# Mutations in an antibody Fv directed at an XRE family transcriptional regulator

The target was an XRE family transcriptional regulator from Eubacteriales, or possibly one domain of it.

Target sequence: MQDFGQVVFKINQVLEDKNISKNKLEKDANLQRIQLNSYCNNKVKRVDLATLAKICYVLDCELKDIMEYRRK

Starting Fv, with each chain numbered sequentially: VH: EVQLVESGGGLVQPGGSLRLSCAASGFTFSDYDYHWVRQAPGKGLEWVASIIPIFDTTSYADSVKGRFTISADTSKNTAYLQMNSLRAEDTAVYYCARLVVRGYSSGVSRRRLDYWGQGTLVTVSS VL: DIQMTQSPSSLSASVGDRVTITCRASQSILNYLAWYQQKPGKAPKLLIYSASILESGVPSRFSGSRSGTDFTLTISSLQPEDFATYYCQQAQGVLELTFGQGTKVEIK

All structures and binding outcomes described here were computed, and none was measured.

Step 1. Engineered into the starting Fv, the first parent sequence, light G93E/L95K was predicted to loosen binding. In CDR-L3, light Gly93 had grazed target Lys24 and Asp28, and light Leu95 had packed against that aspartate. The mutant could not be placed on the target with confidence, so neither new charge could be judged, and the pair was dropped.

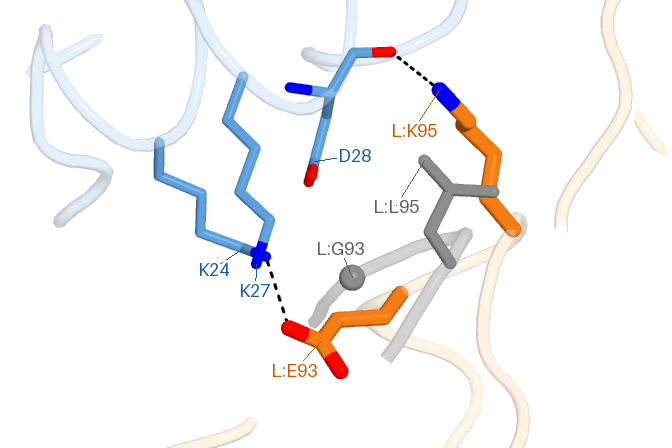
Light G93E/L95K is shown with target Lys24, Lys27 and Asp28, with old side chains in gray, new ones in orange and target residues in blue. Dashes in these pictures mark polar contacts in a single prediction; the text follows the consensus of the predictions, so the two can differ.

Step 2. With heavy T57I/light E96D swapped in, the Fv became a stronger predicted binder. In CDR-H2, heavy Ile57 packed against target Ala29 and Asn30, where threonine had made only glancing contact, and heavy Phe55 gained target Ala53. The shorter acid at light 96 moved its salt bridge from target Lys27 to Lys24, despite lying near the like charge of Asp28. Either change could have helped, and both entered the parent sequence.

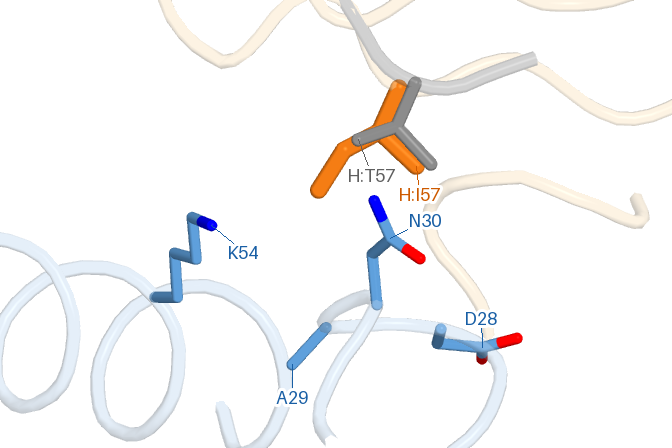
Heavy T57I is shown with target Asp28, Ala29, Asn30 and Lys54.

Step 3. Against the parent sequence, light V94G/L95I was predicted to leave a much poorer binder. Light Val94 had packed on target Tyr57 and light Leu95 on target Asp28, whereas their replacements only brushed the surface. Heavy Arg111 also lost its hydrogen bond to the backbone of target Val58. The loss of nonpolar packing in CDR-L3 probably mattered, and the mutations were discarded.

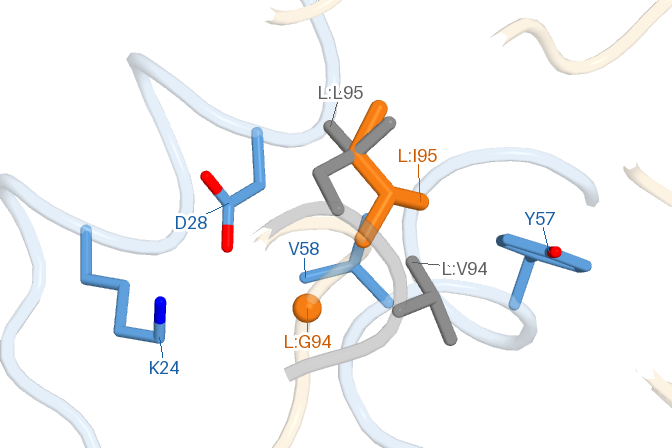
Light V94G/L95I is shown with target Lys24, Asp28, Tyr57 and Val58.

Step 4. The light D96P form was modelled to grip the target far less tightly. Proline could not keep the salt bridge to target Lys24, and heavy Arg111 again lost its bond to target Val58. Light Asp1 took over the lysine, and new contacts formed at target Asn19 and Ile20, apparently without compensating. The missing charge or proline's constraint on the loop may have been responsible. Aspartate stayed.

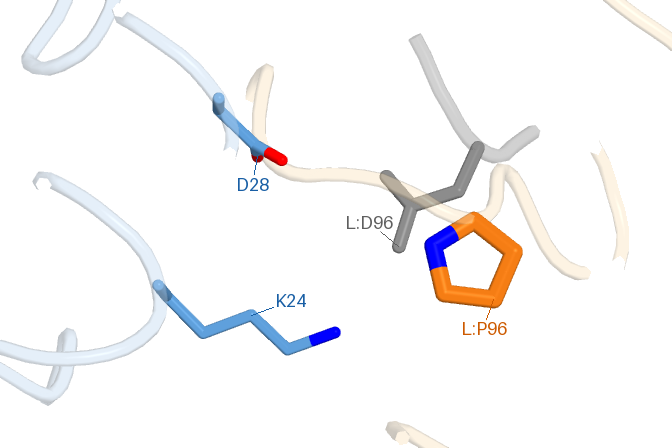
Light D96P is shown with target Lys24 and Asp28.

Step 5. Relative to the parent sequence, heavy R111S greatly weakened the predicted association. This CDR-H3 arginine had hydrogen-bonded to the backbone of target Tyr57 and Val58 and packed on Asp60. Serine made no lasting contact, and light Tyr32 lost its hold on target Asp60 too. Arginine was retained, its long reach and multiple hydrogen-bond donors seemingly suited to backbone carbonyls at the end of a target helix.

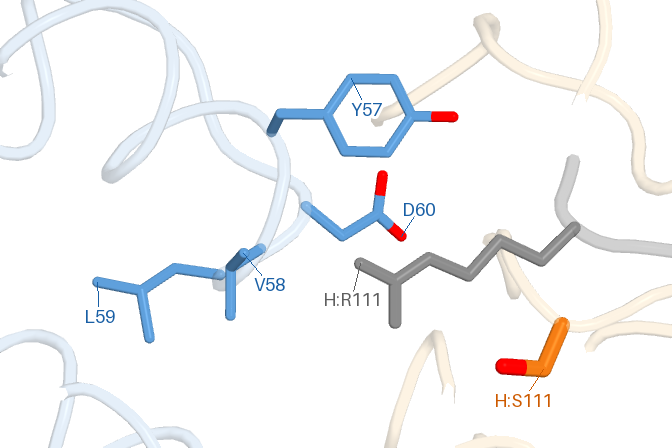
Heavy R111S is shown with target Tyr57, Val58, Leu59 and Asp60.

Step 6. For heavy R111Q/light L30I/Y32F, predicted affinity sank far below that of the parent sequence. Besides the arginine, the mutations replaced two CDR-L1 residues: light Leu30, which packed on target Lys18, and light Tyr32, which hydrogen-bonded to target Lys18 and Asp60. No reliable pose emerged. Removing both a guanidinium group and a hydroxyl plausibly undid this polar network, and the set was rejected.

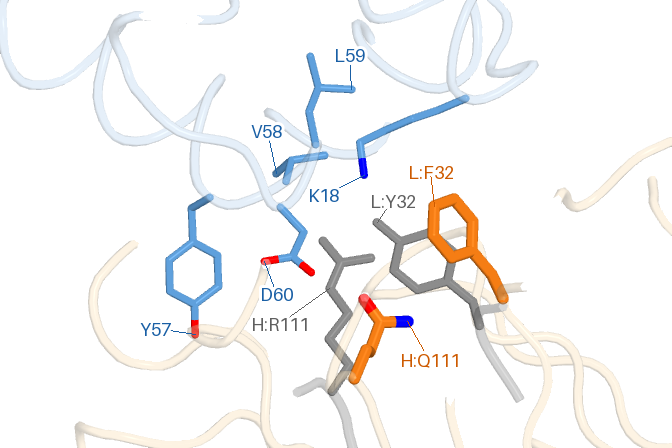
Heavy R111Q/light Y32F is shown with target Lys18, Tyr57, Val58, Leu59 and Asp60.

Step 7. Introduced into the parent sequence, light Q92H tightened computed binding. Glutamine had hydrogen-bonded to the backbone of target Lys18 and packed on Ile20. Histidine gave up that packing but bonded to the backbone of both target Lys18 and Asn19. Its rigid ring may have positioned a polar group better, although the second bond was absent from later models. His92 was carried forward in the light chain.

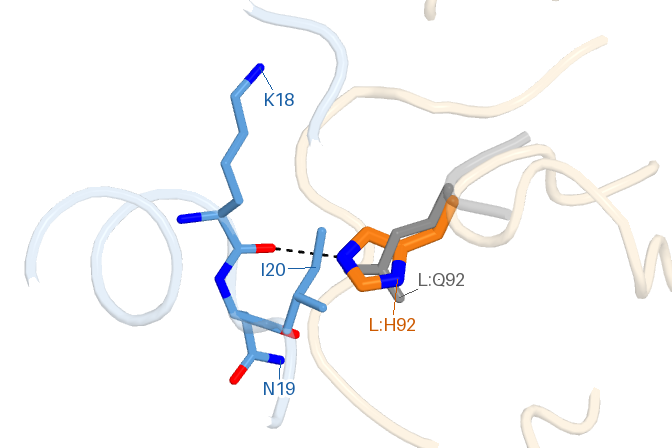
Light Q92H is shown with target Lys18, Asn19 and Ile20.

Step 8. Swapping in heavy S109T/light Y32D/L95K gave a much weaker predicted binder. Heavy 109 still only skimmed target Asp60, while light Lys95 kept the packing on target Asp28 and added a bond to the Lys27 backbone. Light Asp32, however, lost all of tyrosine's contacts, and the salt bridge from light Asp96 to target Lys24 disappeared. A short acid seemed a poor partner for target Asp60, though it was not tested alone. None was kept.

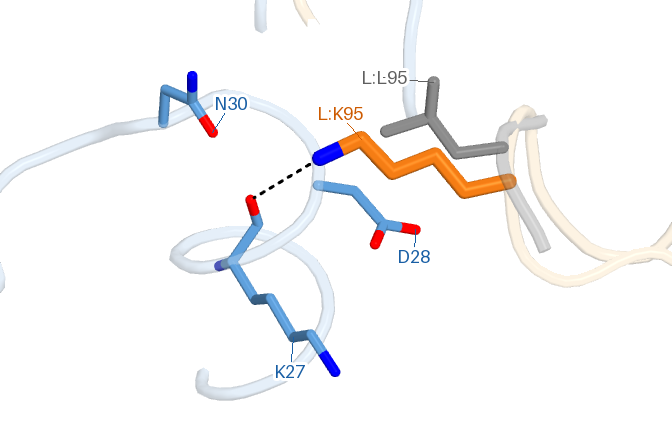
Light L95K is shown with target Lys27, Asp28 and Asn30.

Step 9. Against the parent sequence, heavy I52S/R102G/light S28T was predicted to yield a better binder. Heavy Ser52 surrendered most of isoleucine's packing on target Tyr57, heavy 102 had no steady contact before or after, and light Thr28 preserved a main-chain hydrogen bond to target Asn19. Meanwhile heavy Tyr104 settled against target Asp60 and Cys61. The benefit may therefore have been indirect, perhaps through a rearranged CDR-H3. All three joined the parent sequence.

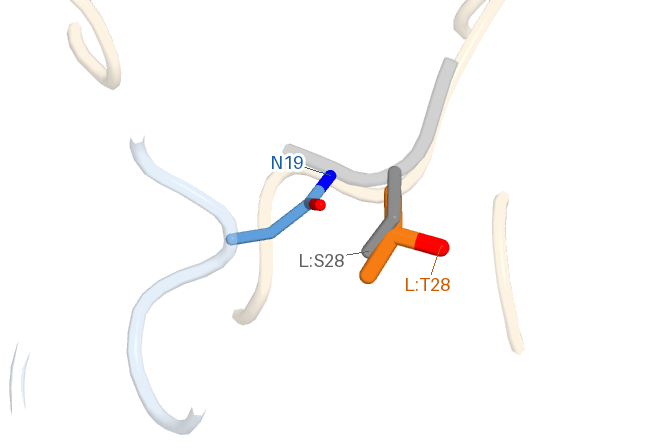
Light S28T is shown with target Asn19.

Step 10. The heavy I57Y/Y104R form was expected to hold the target far less tightly. The tyrosine at heavy 57 extended isoleucine's contact with target Ala29 to Asp28, Asn30, Lys54 and Tyr57. Heavy Arg104 traded ring packing for a salt bridge to target Asp60 and further hydrogen bonds, but came near the positive target Lys18. Repulsion may have contributed, yet the richer contacts did not account for so large a loss. The pair was set aside.

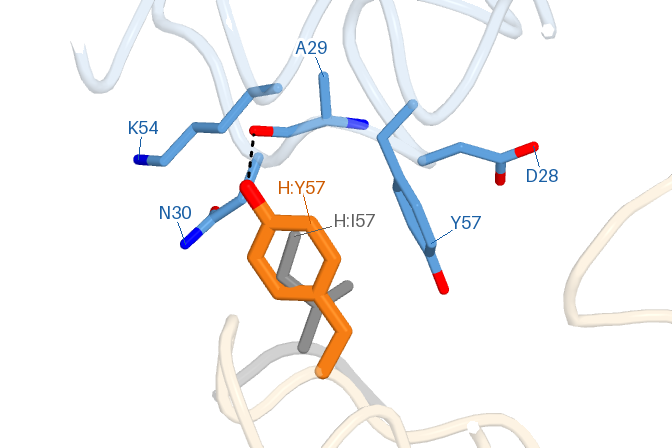
Heavy I57Y is shown with target Asp28, Ala29, Asn30, Lys54 and Tyr57.

Step 11. Relative to the parent sequence, heavy F55V/I57K/light L30Q sharply weakened the modelled association. Heavy Val55 retained target Lys54 and Tyr57 but exchanged Ala53 for Ala29, while heavy Lys57 left that alanine for target Lys27 and Asn30. Light Gln30 added a bond to the backbone of target Asp17. New hydrogen bonds apparently could not make up for three substantial hydrophobic side chains, and the mutations were abandoned.

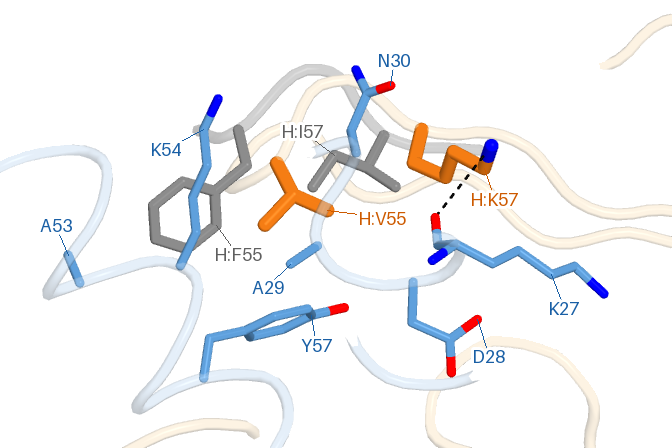
Heavy F55V/I57K is shown with target Lys27, Asp28, Ala29, Asn30, Ala53, Lys54 and Tyr57.

Step 12. The computed affinity of heavy D33S/light L95I/D96R fell far below that of the parent sequence. In CDR-H1, heavy Asp33 had hydrogen-bonded to and packed on target Tyr57, which serine scarcely reached. Light Ile95 still packed on target Asp28, but light Arg96 forfeited the salt bridge to target Lys24 and found no steady partner. The two lost acids were the likeliest causes, and the parent sequence stood.

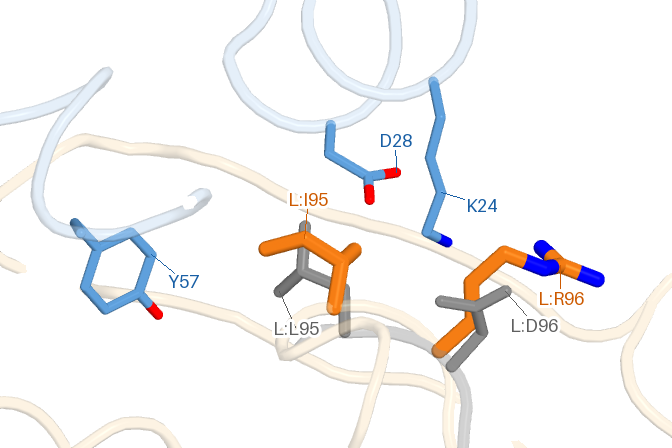
Light L95I/D96R is shown with target Lys24, Asp28 and Tyr57.

Step 13. Built into the parent sequence, heavy S52I/S105D/light H92L loosened predicted binding. Heavy Ile52 regained its packing on target Tyr57, but light Val94 lost its own, and heavy Asp105 lacked even serine's faint contact with target Glu62. Light Leu92 packed on target Ile20 but could not hydrogen-bond to the Lys18 backbone. That was consistent with a preference for a polar residue there, without proving it. The set was dropped.

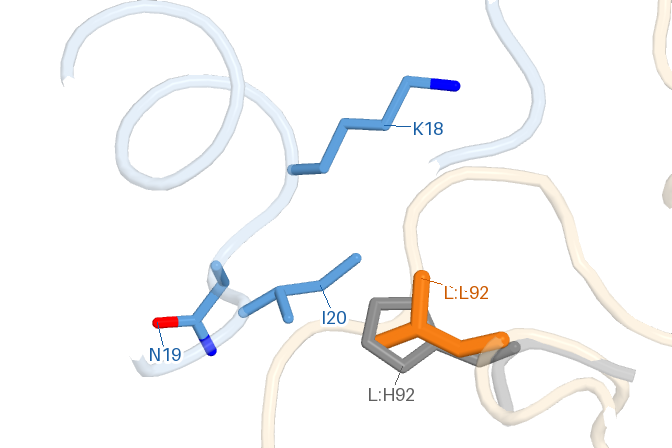
Light H92L is shown with target Lys18, Asn19 and Ile20.

Step 14. With heavy Y104W in place, the Fv ended up a weaker predicted binder. Tyrosine had lain against target Asp60 and Cys61, whereas tryptophan only grazed target Glu62. The larger ring probably fitted this target loop less well, and tyrosine remained.

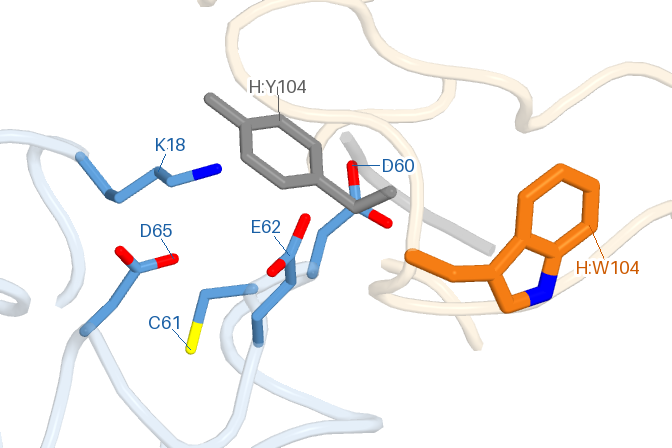
Heavy Y104W is shown with target Lys18, Asp60, Cys61, Glu62 and Asp65.

Step 15. Compared with the parent sequence, heavy Y104F/light L30H was predicted to make a poorer binder. Heavy Phe104 preserved the packing on target Asp60 and Cys61, and light His30 kept target Lys18 while adding a bond to the Asp17 backbone. These contacts did not explain the decline, and neither mutation was adopted.

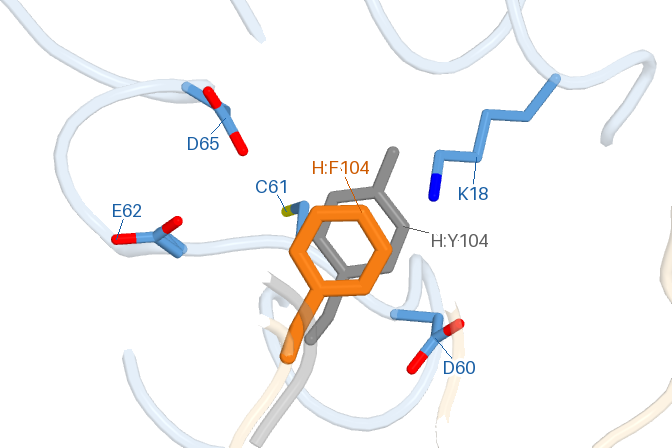
Heavy Y104F is shown with target Lys18, Asp60, Cys61, Glu62 and Asp65.

Step 16. The heavy Y104F/light Y32K/G93A form was computed to grip the target much less tightly. Heavy Phe104 again packed well, and light Ala93 lost only a faint contact with target Lys24. Light Lys32 formed a salt bridge to target Asp60 but faced the like charge of Lys18, and heavy Arg111 lost its bond to target Val58. A neutral tyrosine, able to bond to both charges, probably suited light 32 better. The mutations were rejected.

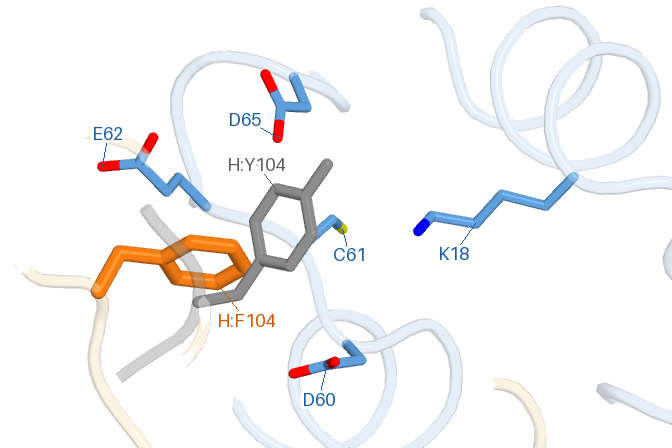
Heavy Y104F is shown with target Lys18, Asp60, Cys61, Glu62 and Asp65.

Step 17. Relative to the parent sequence, light T28S/H92Q/D96E, which restored the starting light chain, weakened the predicted association. Light Ser28 and Gln92 kept the bonds to target Asn19 and Lys18, and light Glu96 reached both target Lys24 and Lys27. The contacts offered no explanation, although the result agreed with the earlier advantage of histidine over glutamine. The reversions were not kept.

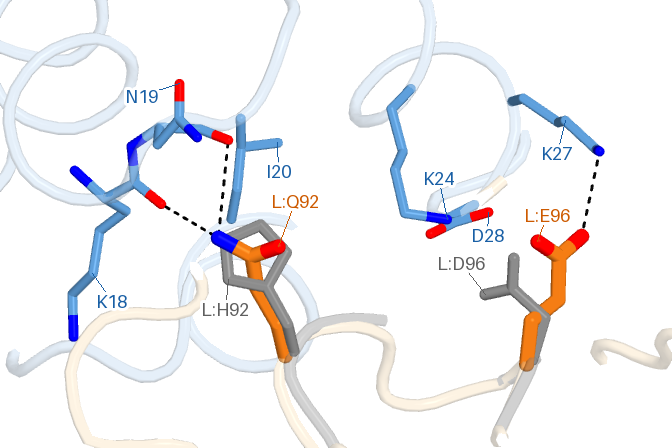
Light H92Q/D96E is shown with target Lys18, Asn19, Ile20, Lys24, Lys27 and Asp28.

Step 18. The heavy R111L/light L30V/L95F variant's expected affinity dropped far below that of the parent sequence. Light Val30 and Phe95 maintained packing on target Lys18 and Asp28, respectively. Heavy Leu111 still lay against target Asp60 but could not bond to the backbone of Tyr57 or Val58. Together with step 5, this suggested that packing could not replace arginine's hydrogen bonds. The variant was discarded.

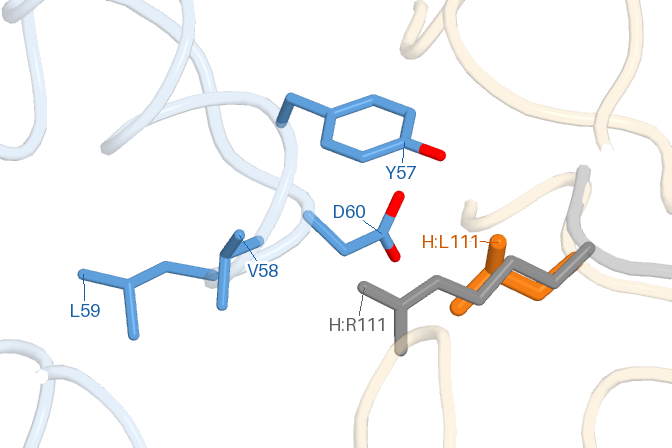
Heavy R111L is shown with target Tyr57, Val58, Leu59 and Asp60.

The best design was that of step 9, which carried heavy I52S/T57I/R102G and light S28T/Q92H/E96D. It was predicted to bind far better than the starting Fv, with a confidently modelled interface.

Final sequence: VH: EVQLVESGGGLVQPGGSLRLSCAASGFTFSDYDYHWVRQAPGKGLEWVASISPIFDITSYADSVKGRFTISADTSKNTAYLQMNSLRAEDTAVYYCARLVVGGYSSGVSRRRLDYWGQGTLVTVSS VL: DIQMTQSPSSLSASVGDRVTITCRASQTILNYLAWYQQKPGKAPKLLIYSASILESGVPSRFSGSRSGTDFTLTISSLQPEDFATYYCQQAHGVLDLTFGQGTKVEIK

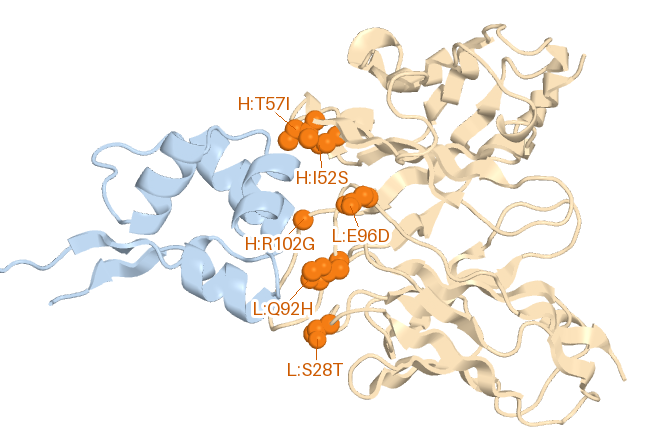
The final complex is shown with the target in pale blue, the binder in pale orange and side chains that differ from the start as orange spheres.

The predictions favored a binder that surrounded target Tyr57, with heavy Asp33 supplying a hydrogen bond and heavy Phe55, heavy Val101 and light Val94 supplying nonpolar packing. They favored arginine at heavy 111 for the backbone of target Tyr57 and Val58, tyrosine at light 32 between target Lys18 and Asp60, and tyrosine at heavy 104 against target Asp60 and Cys61. Histidine at light 92 suited the target Lys18 backbone, and an acid at light 96 suited target Lys24. The best design also placed hydrophobic residues at heavy 57, light 30 and light 95, against target Ala29, Lys18 and Asp28, respectively. The clearest changes to avoid, each tested alone, were serine at heavy 111, proline at light 96 and, less severely, tryptophan at heavy 104. Evidence from combined mutations also argued against a charge at light 32, a new positive residue near target Lys18, and giving up hydrophobic side chains merely to add hydrogen bonds.